# A nanobody against a polymerase beta nucleotidyltransferase domain

The starting design is a nanobody (VHH) that sits against a mostly helical patch of its target, a polymerase beta nucleotidyltransferase domain-containing protein from Candidatus Collierbacteria. All structures and effects described here come from computation, and none has been measured.

Target sequence, possibly a single domain of the protein: MKIPNHALFEHIRTKYHLSLILLHGSQVTGLLHDKSDIDIAVLSSDQDGKIQIGSLMTDLTEIFENNHIDITNLNHADPLLLKTVTSSAQLLSGSKSDFDNLQNYAFHTYNDYLPYLHYEANFVRSIL

Starting nanobody: EVQLVESGGGLVQAGGSLRLSCVASGINISTDILAWYRQPPGNERDWVATIMRSDPVEADSVKGRFTVSRDNAKNTLYLQMNSLEPEDTATYYCWDNRYDIWGQGTLVTVSS

Predicted starting complex, target first:
């Protein structure tokens, strides 16, 4: 896949008030299929974390010239998803420091959450 | 022949205004994603504004002062620059995403 010009992601980041736009999944790992989605993750700068996904999808479809796009809003990601995305992502737009901060937050949040997740899974098994 | 030609640059005092034009020939730009960039002396080329269809977005550094627009009947992209500052001094380029082509640039000099 050809990566669109950086200015197009600056346009998107400005329009939707995003702090980060990331590429992740199979497009980053290099194991591509004909039907592989373009996996985009975004982080909103707005307090409520809301993003107009419909219009964002329309704009990204035009920019990539591809309608197989999946958008993840990182403002709403659980710790596992956040760590999974940030550990393999490529920064398309946003500051390197914001990206590093998110990766650090994801790493620590996941590690803090991991013992709780094991406890929750064991509890569920104990009552089945 | 496919060309983008910028015009409207020049010397202007701080606080003044200029309107840059980018006329396309050999292609129809009415559905293209178009952008303005600028290159300050001794620096890298910076994004200024983009227009997708009829949806303009300007960089935060020029927001409220610069406006990008397109006139499809004239096959022309515009950049209206108001409240110009010495930091706006640069060569301004237009760019068409579909053809990945650049104009030759027009110099804007803002004097204090």
């Amino acid at each position: 896949m050809k990566i669109p010009n950086h200015a197009l992601f600056e346009h998107i980041r400005t329009k939707y008030h995003l702090s980060l736009i990331l590429l992740h999944g199979s497009q980053v790992t290099g194991l591509l299929h004909d039907k592989s989605d373009i996996d985009i993750a975004v982080l909103s700068s707005d307090q409520d974390g809301k993003i107009q996904i419909g219009s964002l999808m329309t704009d990204l479809t035009e920019i990539f010239e591809n309608n197989h796009i999946d958008i993840t809003n990182l403002n709403h990601a659980d710790p596992l998803l956040l760590k999974t995305v940030t550990s393999s992502a490529q920064l398309l737009s946003g500051s390197k420091s914001d990206f590093d901060n998110l990766q650090n937050y994801a790493f620590h949040t996941y590690n803090d959450y991991l013992p709780y997740l094991h406890y929750e899974a064991n509890f569920v098994r104990s009552i089945l | 022949e496919v060309q983008l030609v910028e015009s409207g640059g020049g010397l202007v005092q701080a606080g003044g205004s200029l309107r840059l034009s980018c006329v396309a020939s050999g292609i129809n730009i009415s559905t293209d994603i178009l952008a303005w960039y600028r290159q300050p002396p001794g620096n890298e080329r910076d994004w200024v504004a983009t227009i997708m269809r009829s949806d303009p977005v300007e960089a935060d550094s020029v927001k409220g002062r610069f406006t990008v627009s397109r006139d499809n009947a004239k096959n022309t992209l515009y950049l209206q620059m108001n409240s110009l500052e010495p930091e706006d001094t640069a060569t301004y380029y237009c760019w068409d995403n579909r053809y990945d082509i650049w104009g030759q640039g027009t110099l804007v000099t803002v004097s204090s």

Residues are numbered sequentially along each chain, without an antibody numbering scheme.

At one end of the patch, the nanobody's W95 (CDR3), I33 (CDR1) and framework Y37 cover target N5, A7 and L8. In the middle, nanobody W47, T50, M52 and V57 surround target H11. At the charged edge, CDR2 forms salt bridges from R53 to target E62 and from D55 to target K15.

Each candidate makes one edit to the baseline, meaning the best design so far, and is compared with it. Edits always refer to nanobody residues.

## The charged edge and CDR1

The first candidate, D55R, is expected to reduce affinity sharply. The original aspartate pairs with target K15 but also lies near the negative D59. Arginine might suit D59, yet it replaces the salt bridge with a positive charge facing a lysine. The variant has no reliable placement on the target, so this explanation is an inference from the baseline's contacts.

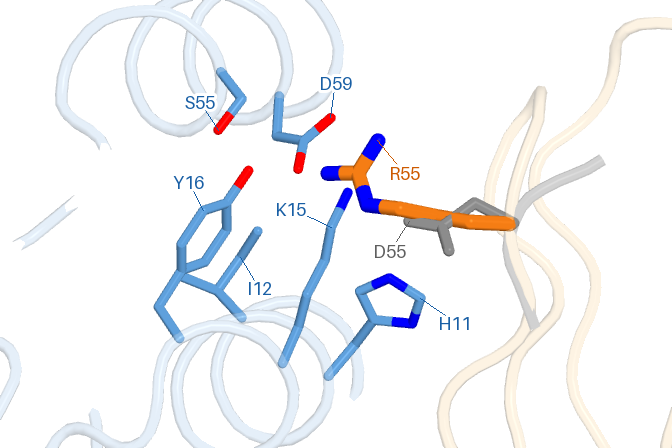
D55R laid onto the baseline pose, with the old side chain in gray, the new one in orange and target residues, including H11, K15 and D59, in blue. Dashes in these pictures mark polar contacts in a single prediction; the text counts only contacts that most of the models share.

With D32N, predicted affinity is essentially unchanged. Neither the aspartate nor the asparagine at this CDR1 position makes a lasting contact with the target, so the charge seems to matter little. The baseline keeps D32.

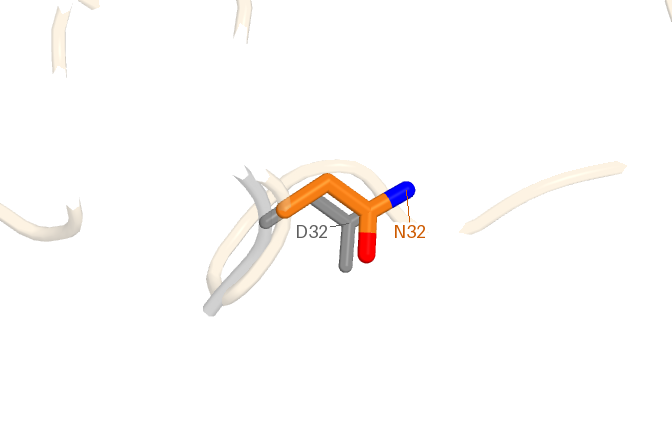
D32N, with no target residue near enough to be drawn.

D55Q is expected to reduce affinity by a wide margin. Glutamine removes any repulsion from target D59 and can still form hydrogen bonds, but it cannot make a salt bridge with K15, and the model finds no dependable pose. Even a neutral, polar replacement falls short, which suggests that the attraction to K15 outweighs the cost of being near D59.

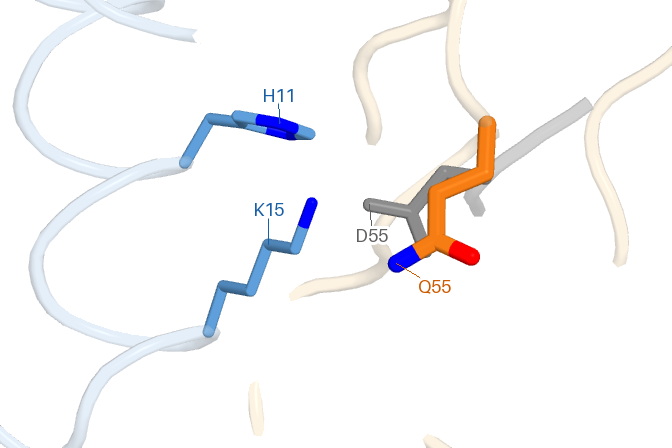
D55Q beside target H11 and K15.

## CDR3 and the surface around target H11

A large reduction in affinity is expected from W95H. The baseline's tryptophan lays its broad double ring against target N5 and L8. Histidine is smaller and more polar and probably covers this surface poorly, although the variant's position is too uncertain to show it.

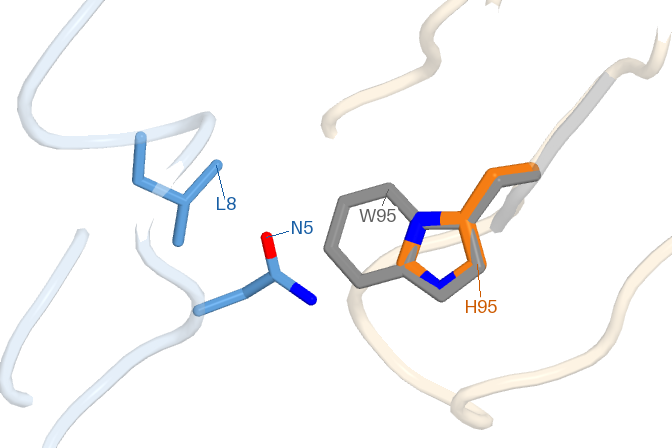
W95H laid onto the baseline pose, near target N5 and L8.

T50N, in CDR2, is also expected to reduce affinity greatly. Threonine rests against target H11 with a compact, branched side chain. Asparagine gives up the methyl group and extends a polar amide, which may fit badly in the middle of the interface. No convincing complex emerges.

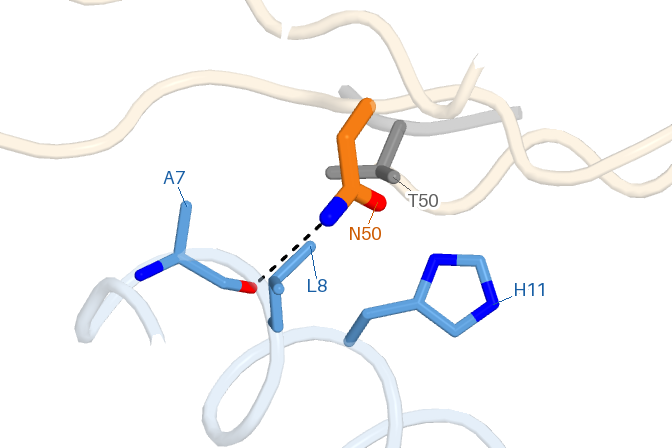
T50N with target A7, L8 and H11.

For W95R, the expectation is a steep drop in affinity. Arginine is long, but it is flexible and charged, and neither target N5 nor L8 offers an opposite charge. The model cannot place this variant with confidence, and length alone appears to be no substitute for the tryptophan ring.

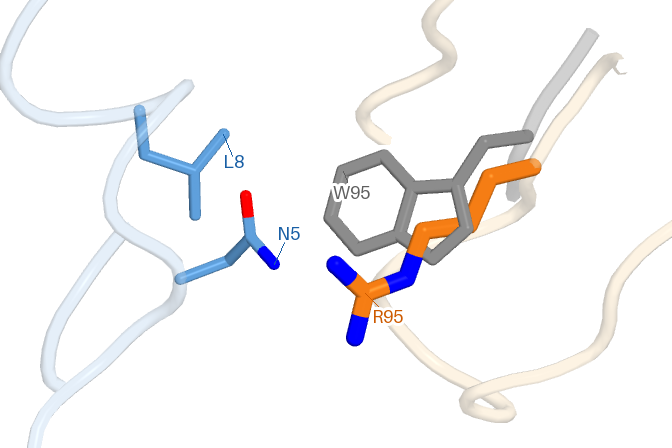
W95R near target N5 and L8.

V57T is expected to leave affinity about where it is. Threonine has nearly the shape of valine and retains its contacts with target H11, T14 and K15, while adding a hydrogen bond to H11. A new hydrogen bond need not be a net gain, since the hydroxyl must give up contact with water to form it. V57 stays in the baseline.

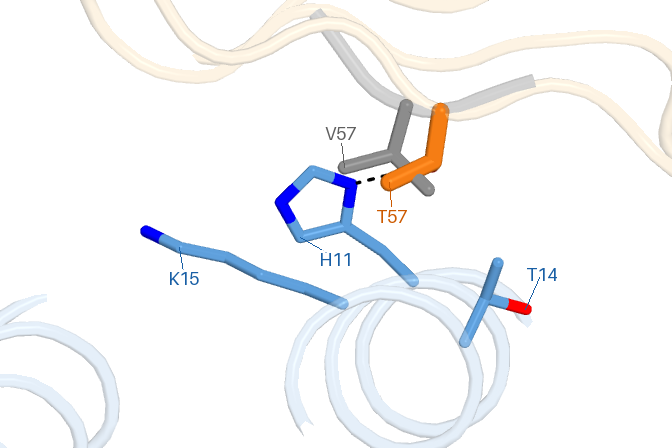
V57T against target H11, T14 and K15.

The reverse exchange at another position, T50V, is expected to reduce affinity severely. Valine could in principle lie against target H11 much as threonine does, yet the variant lacks a trustworthy pose. The contacts do not explain this. Taken with T50N, it suggests that both the shape and the hydroxyl of threonine matter here.

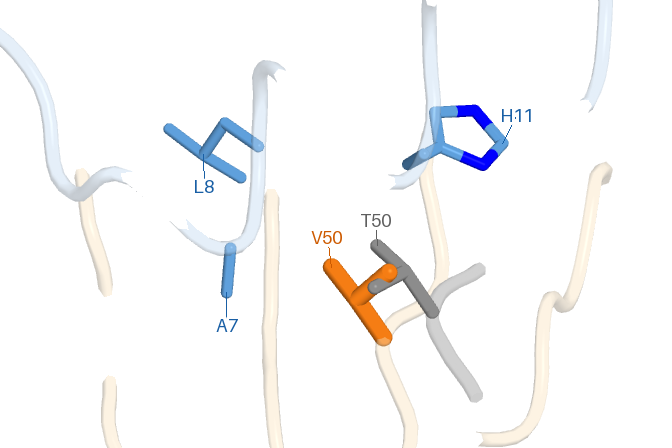
T50V with target A7, L8 and H11.

N97T, in CDR3, makes no appreciable difference to expected affinity. Asparagine only grazes target L8, whereas threonine makes fuller contact with it. Meanwhile the nanobody's W95 leaves L8 and meets target A7. Contact seems to be redistributed with little net gain, and the edit is not kept.

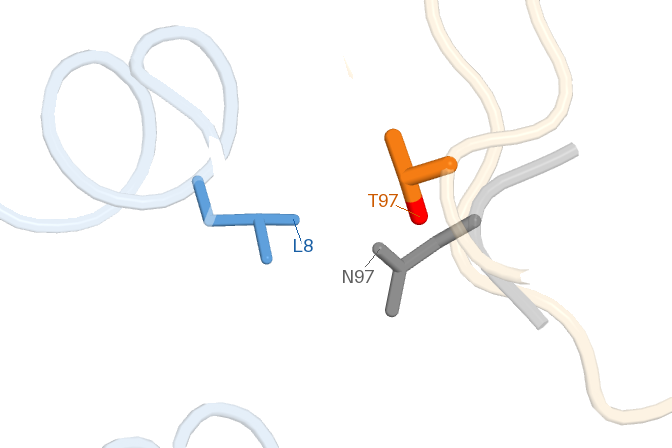
N97T next to target L8.

M52R is expected to reduce affinity substantially. The CDR2 methionine reaches across target H11, D59, E62 and I63. The acidic residues might seem to invite arginine, but its charged end would also have to fit near hydrophobic I63 and the positive K15. That is a plausible mismatch, though the variant gives no firm pose in which to check it.

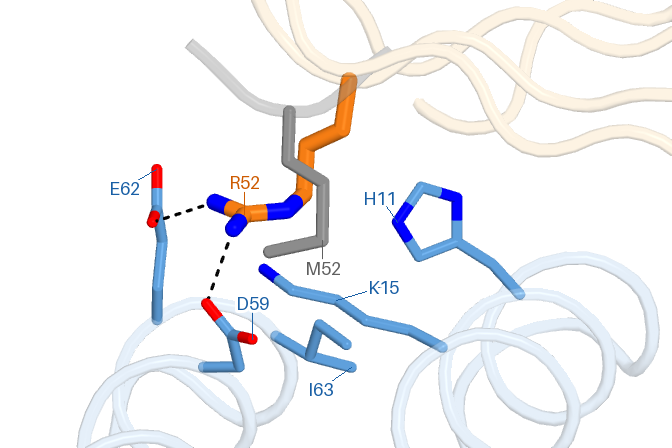
M52R among target H11, K15, D59, E62 and I63.

Expected affinity falls steeply with W95Y. Tyrosine keeps an aromatic face to offer target N5 and L8, but the model still fails to settle on a complex. As histidine and arginine fare similarly, the position probably depends on the particular size and shape of tryptophan.

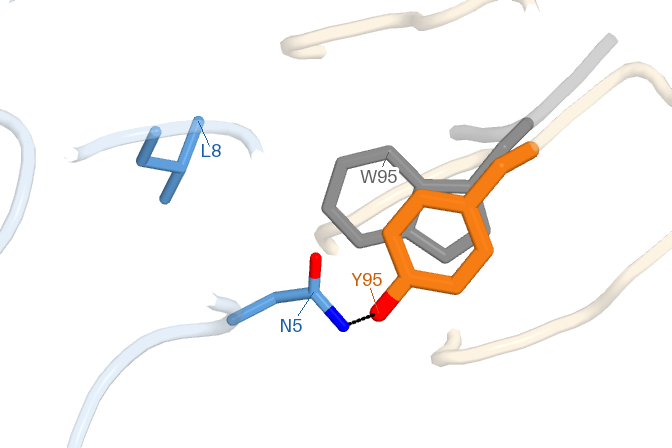
W95Y near target N5 and L8.

## CDR2, CDR1 and the neighborhood of target E62

D55L is expected to reduce affinity considerably. Leucine could touch the hydrocarbon part of target K15 but offers nothing to its charged tip, and the resulting placement is unreliable. Positive, neutral polar and hydrophobic replacements all remove the negative charge, making the lost salt bridge the simplest shared explanation.

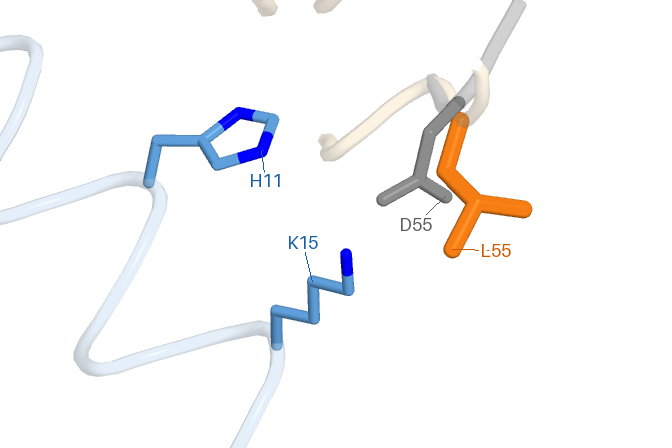
D55L laid onto the baseline pose, beside target H11 and K15.

M52I is expected to enhance affinity. The shorter, branched isoleucine keeps contact with target H11 and I63 and no longer reaches D59 or E62. Its neighbors adjust as well: nanobody Y37 gains a hydrogen bond to the backbone of target A7, W47 reaches target T14, and W95 shifts from target L8 to A7.

A compact hydrophobic residue may let the whole face seat better than the longer methionine or arginine does. The edited residue itself touches less of the target, so the benefit may lie in the surrounding fit. This candidate becomes the baseline.

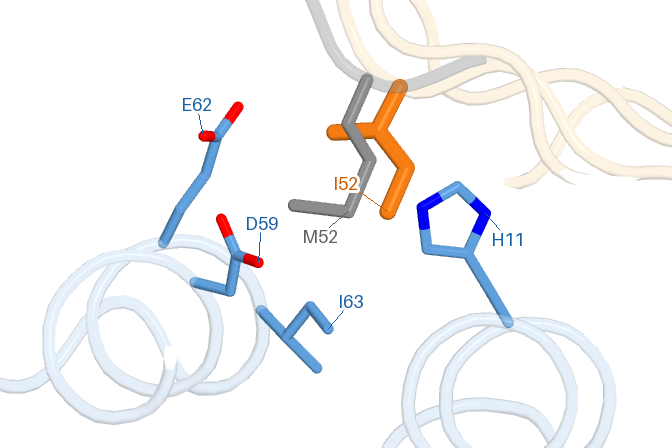
M52I with target H11, D59, E62 and I63.

On that baseline, I33Y is expected to enhance affinity further. Isoleucine at this CDR1 position touches only target L8. Tyrosine keeps that contact and extends to target E62, where it forms a hydrogen bond. Its chemistry suits the site, with a ring for the leucine and a hydroxyl for the glutamate, and this probably accounts for the gain.

Nearby, nanobody I52 trades target I63 for L8, and V57 loses contact with target K15. The baseline now carries both M52I and I33Y.

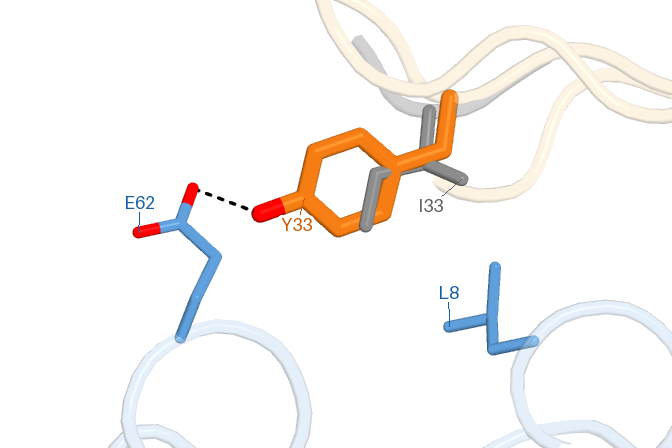
I33Y with target L8 and E62.

R53L is expected to reduce affinity markedly. Arginine lies along target E62 and forms a salt bridge with it, while leucine makes only glancing contact. The hydrogen bond that Y33 brings to the baseline apparently does not make this charge pair dispensable.

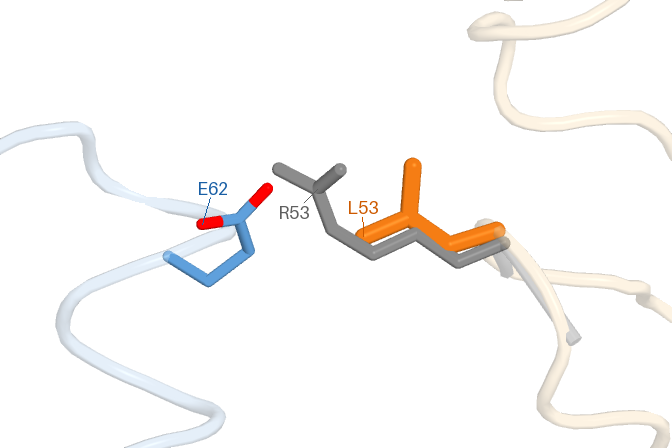
R53L beside target E62.

A large loss of affinity is predicted for V57L. In the current baseline, valine fits against target H11 and T14. Leucine is longer and branches farther from the backbone, and with it the model produces no credible pose. Since the similarly shaped threonine is tolerated in the starting design, size and branching seem more important here than hydrophobicity.

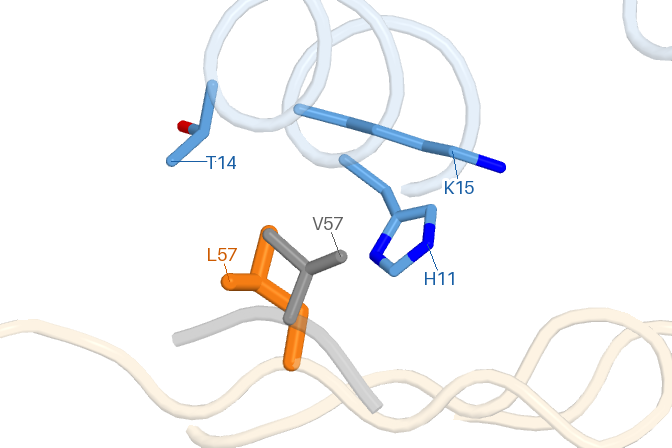
V57L near target H11, T14 and K15.

R53D is expected to reduce affinity strongly. The salt bridge with target E62 gives way to two negative charges close together. Nanobody D55 also loses its close contact against target K15 and moves away from D59, so the disturbance seems to spread along CDR2. Together with R53L, this points to a need for a positive partner for E62.

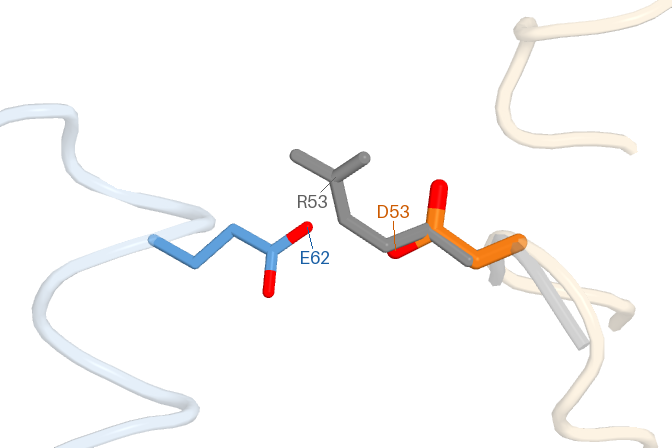
R53D beside target E62.

## The whole interface

The best design is the starting nanobody with M52I and I33Y. It is expected to enhance affinity greatly over the start, although its interface is predicted with only moderate confidence.

Final nanobody: EVQLVESGGGLVQAGGSLRLSCVASGINISTDYLAWYRQPPGNERDWVATIIRSDPVEADSVKGRFTVSRDNAKNTLYLQMNSLEPEDTATYYCWDNRYDIWGQGTLVTVSS

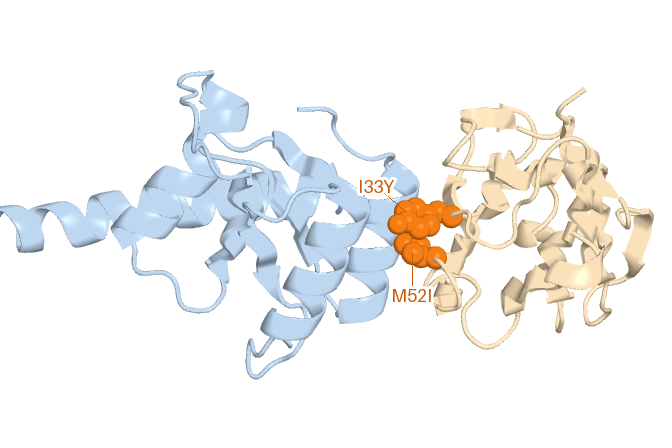
The final complex, with the target in pale blue, the nanobody in pale orange and the edited side chains Y33 and I52 as orange spheres.

The predictions favor a binder that fits closely over target A7, L8 and H11 and answers the charges of K15 and E62. Near target N5 and A7, they favor tryptophan at nanobody position 95. Framework Y37 and W47 also cover A7, but neither is tested by an edit.

Around target H11, compact, branched side chains are preferred: threonine at nanobody position 50, isoleucine at 52, and valine or threonine at 57. Tyrosine at 33 links target L8 to E62. At the charged edge, arginine at 53 pairs with target E62, and aspartate at 55 pairs with target K15 and, in the final design, also hydrogen-bonds to H11.

The predictions argue against removing or reversing either of those nanobody charges, placing arginine at 52, lengthening the side chain at 57, or replacing T50 or W95, even with a similar residue. Positions 32 and 97 tolerate the edits tried, with no expected gain in affinity.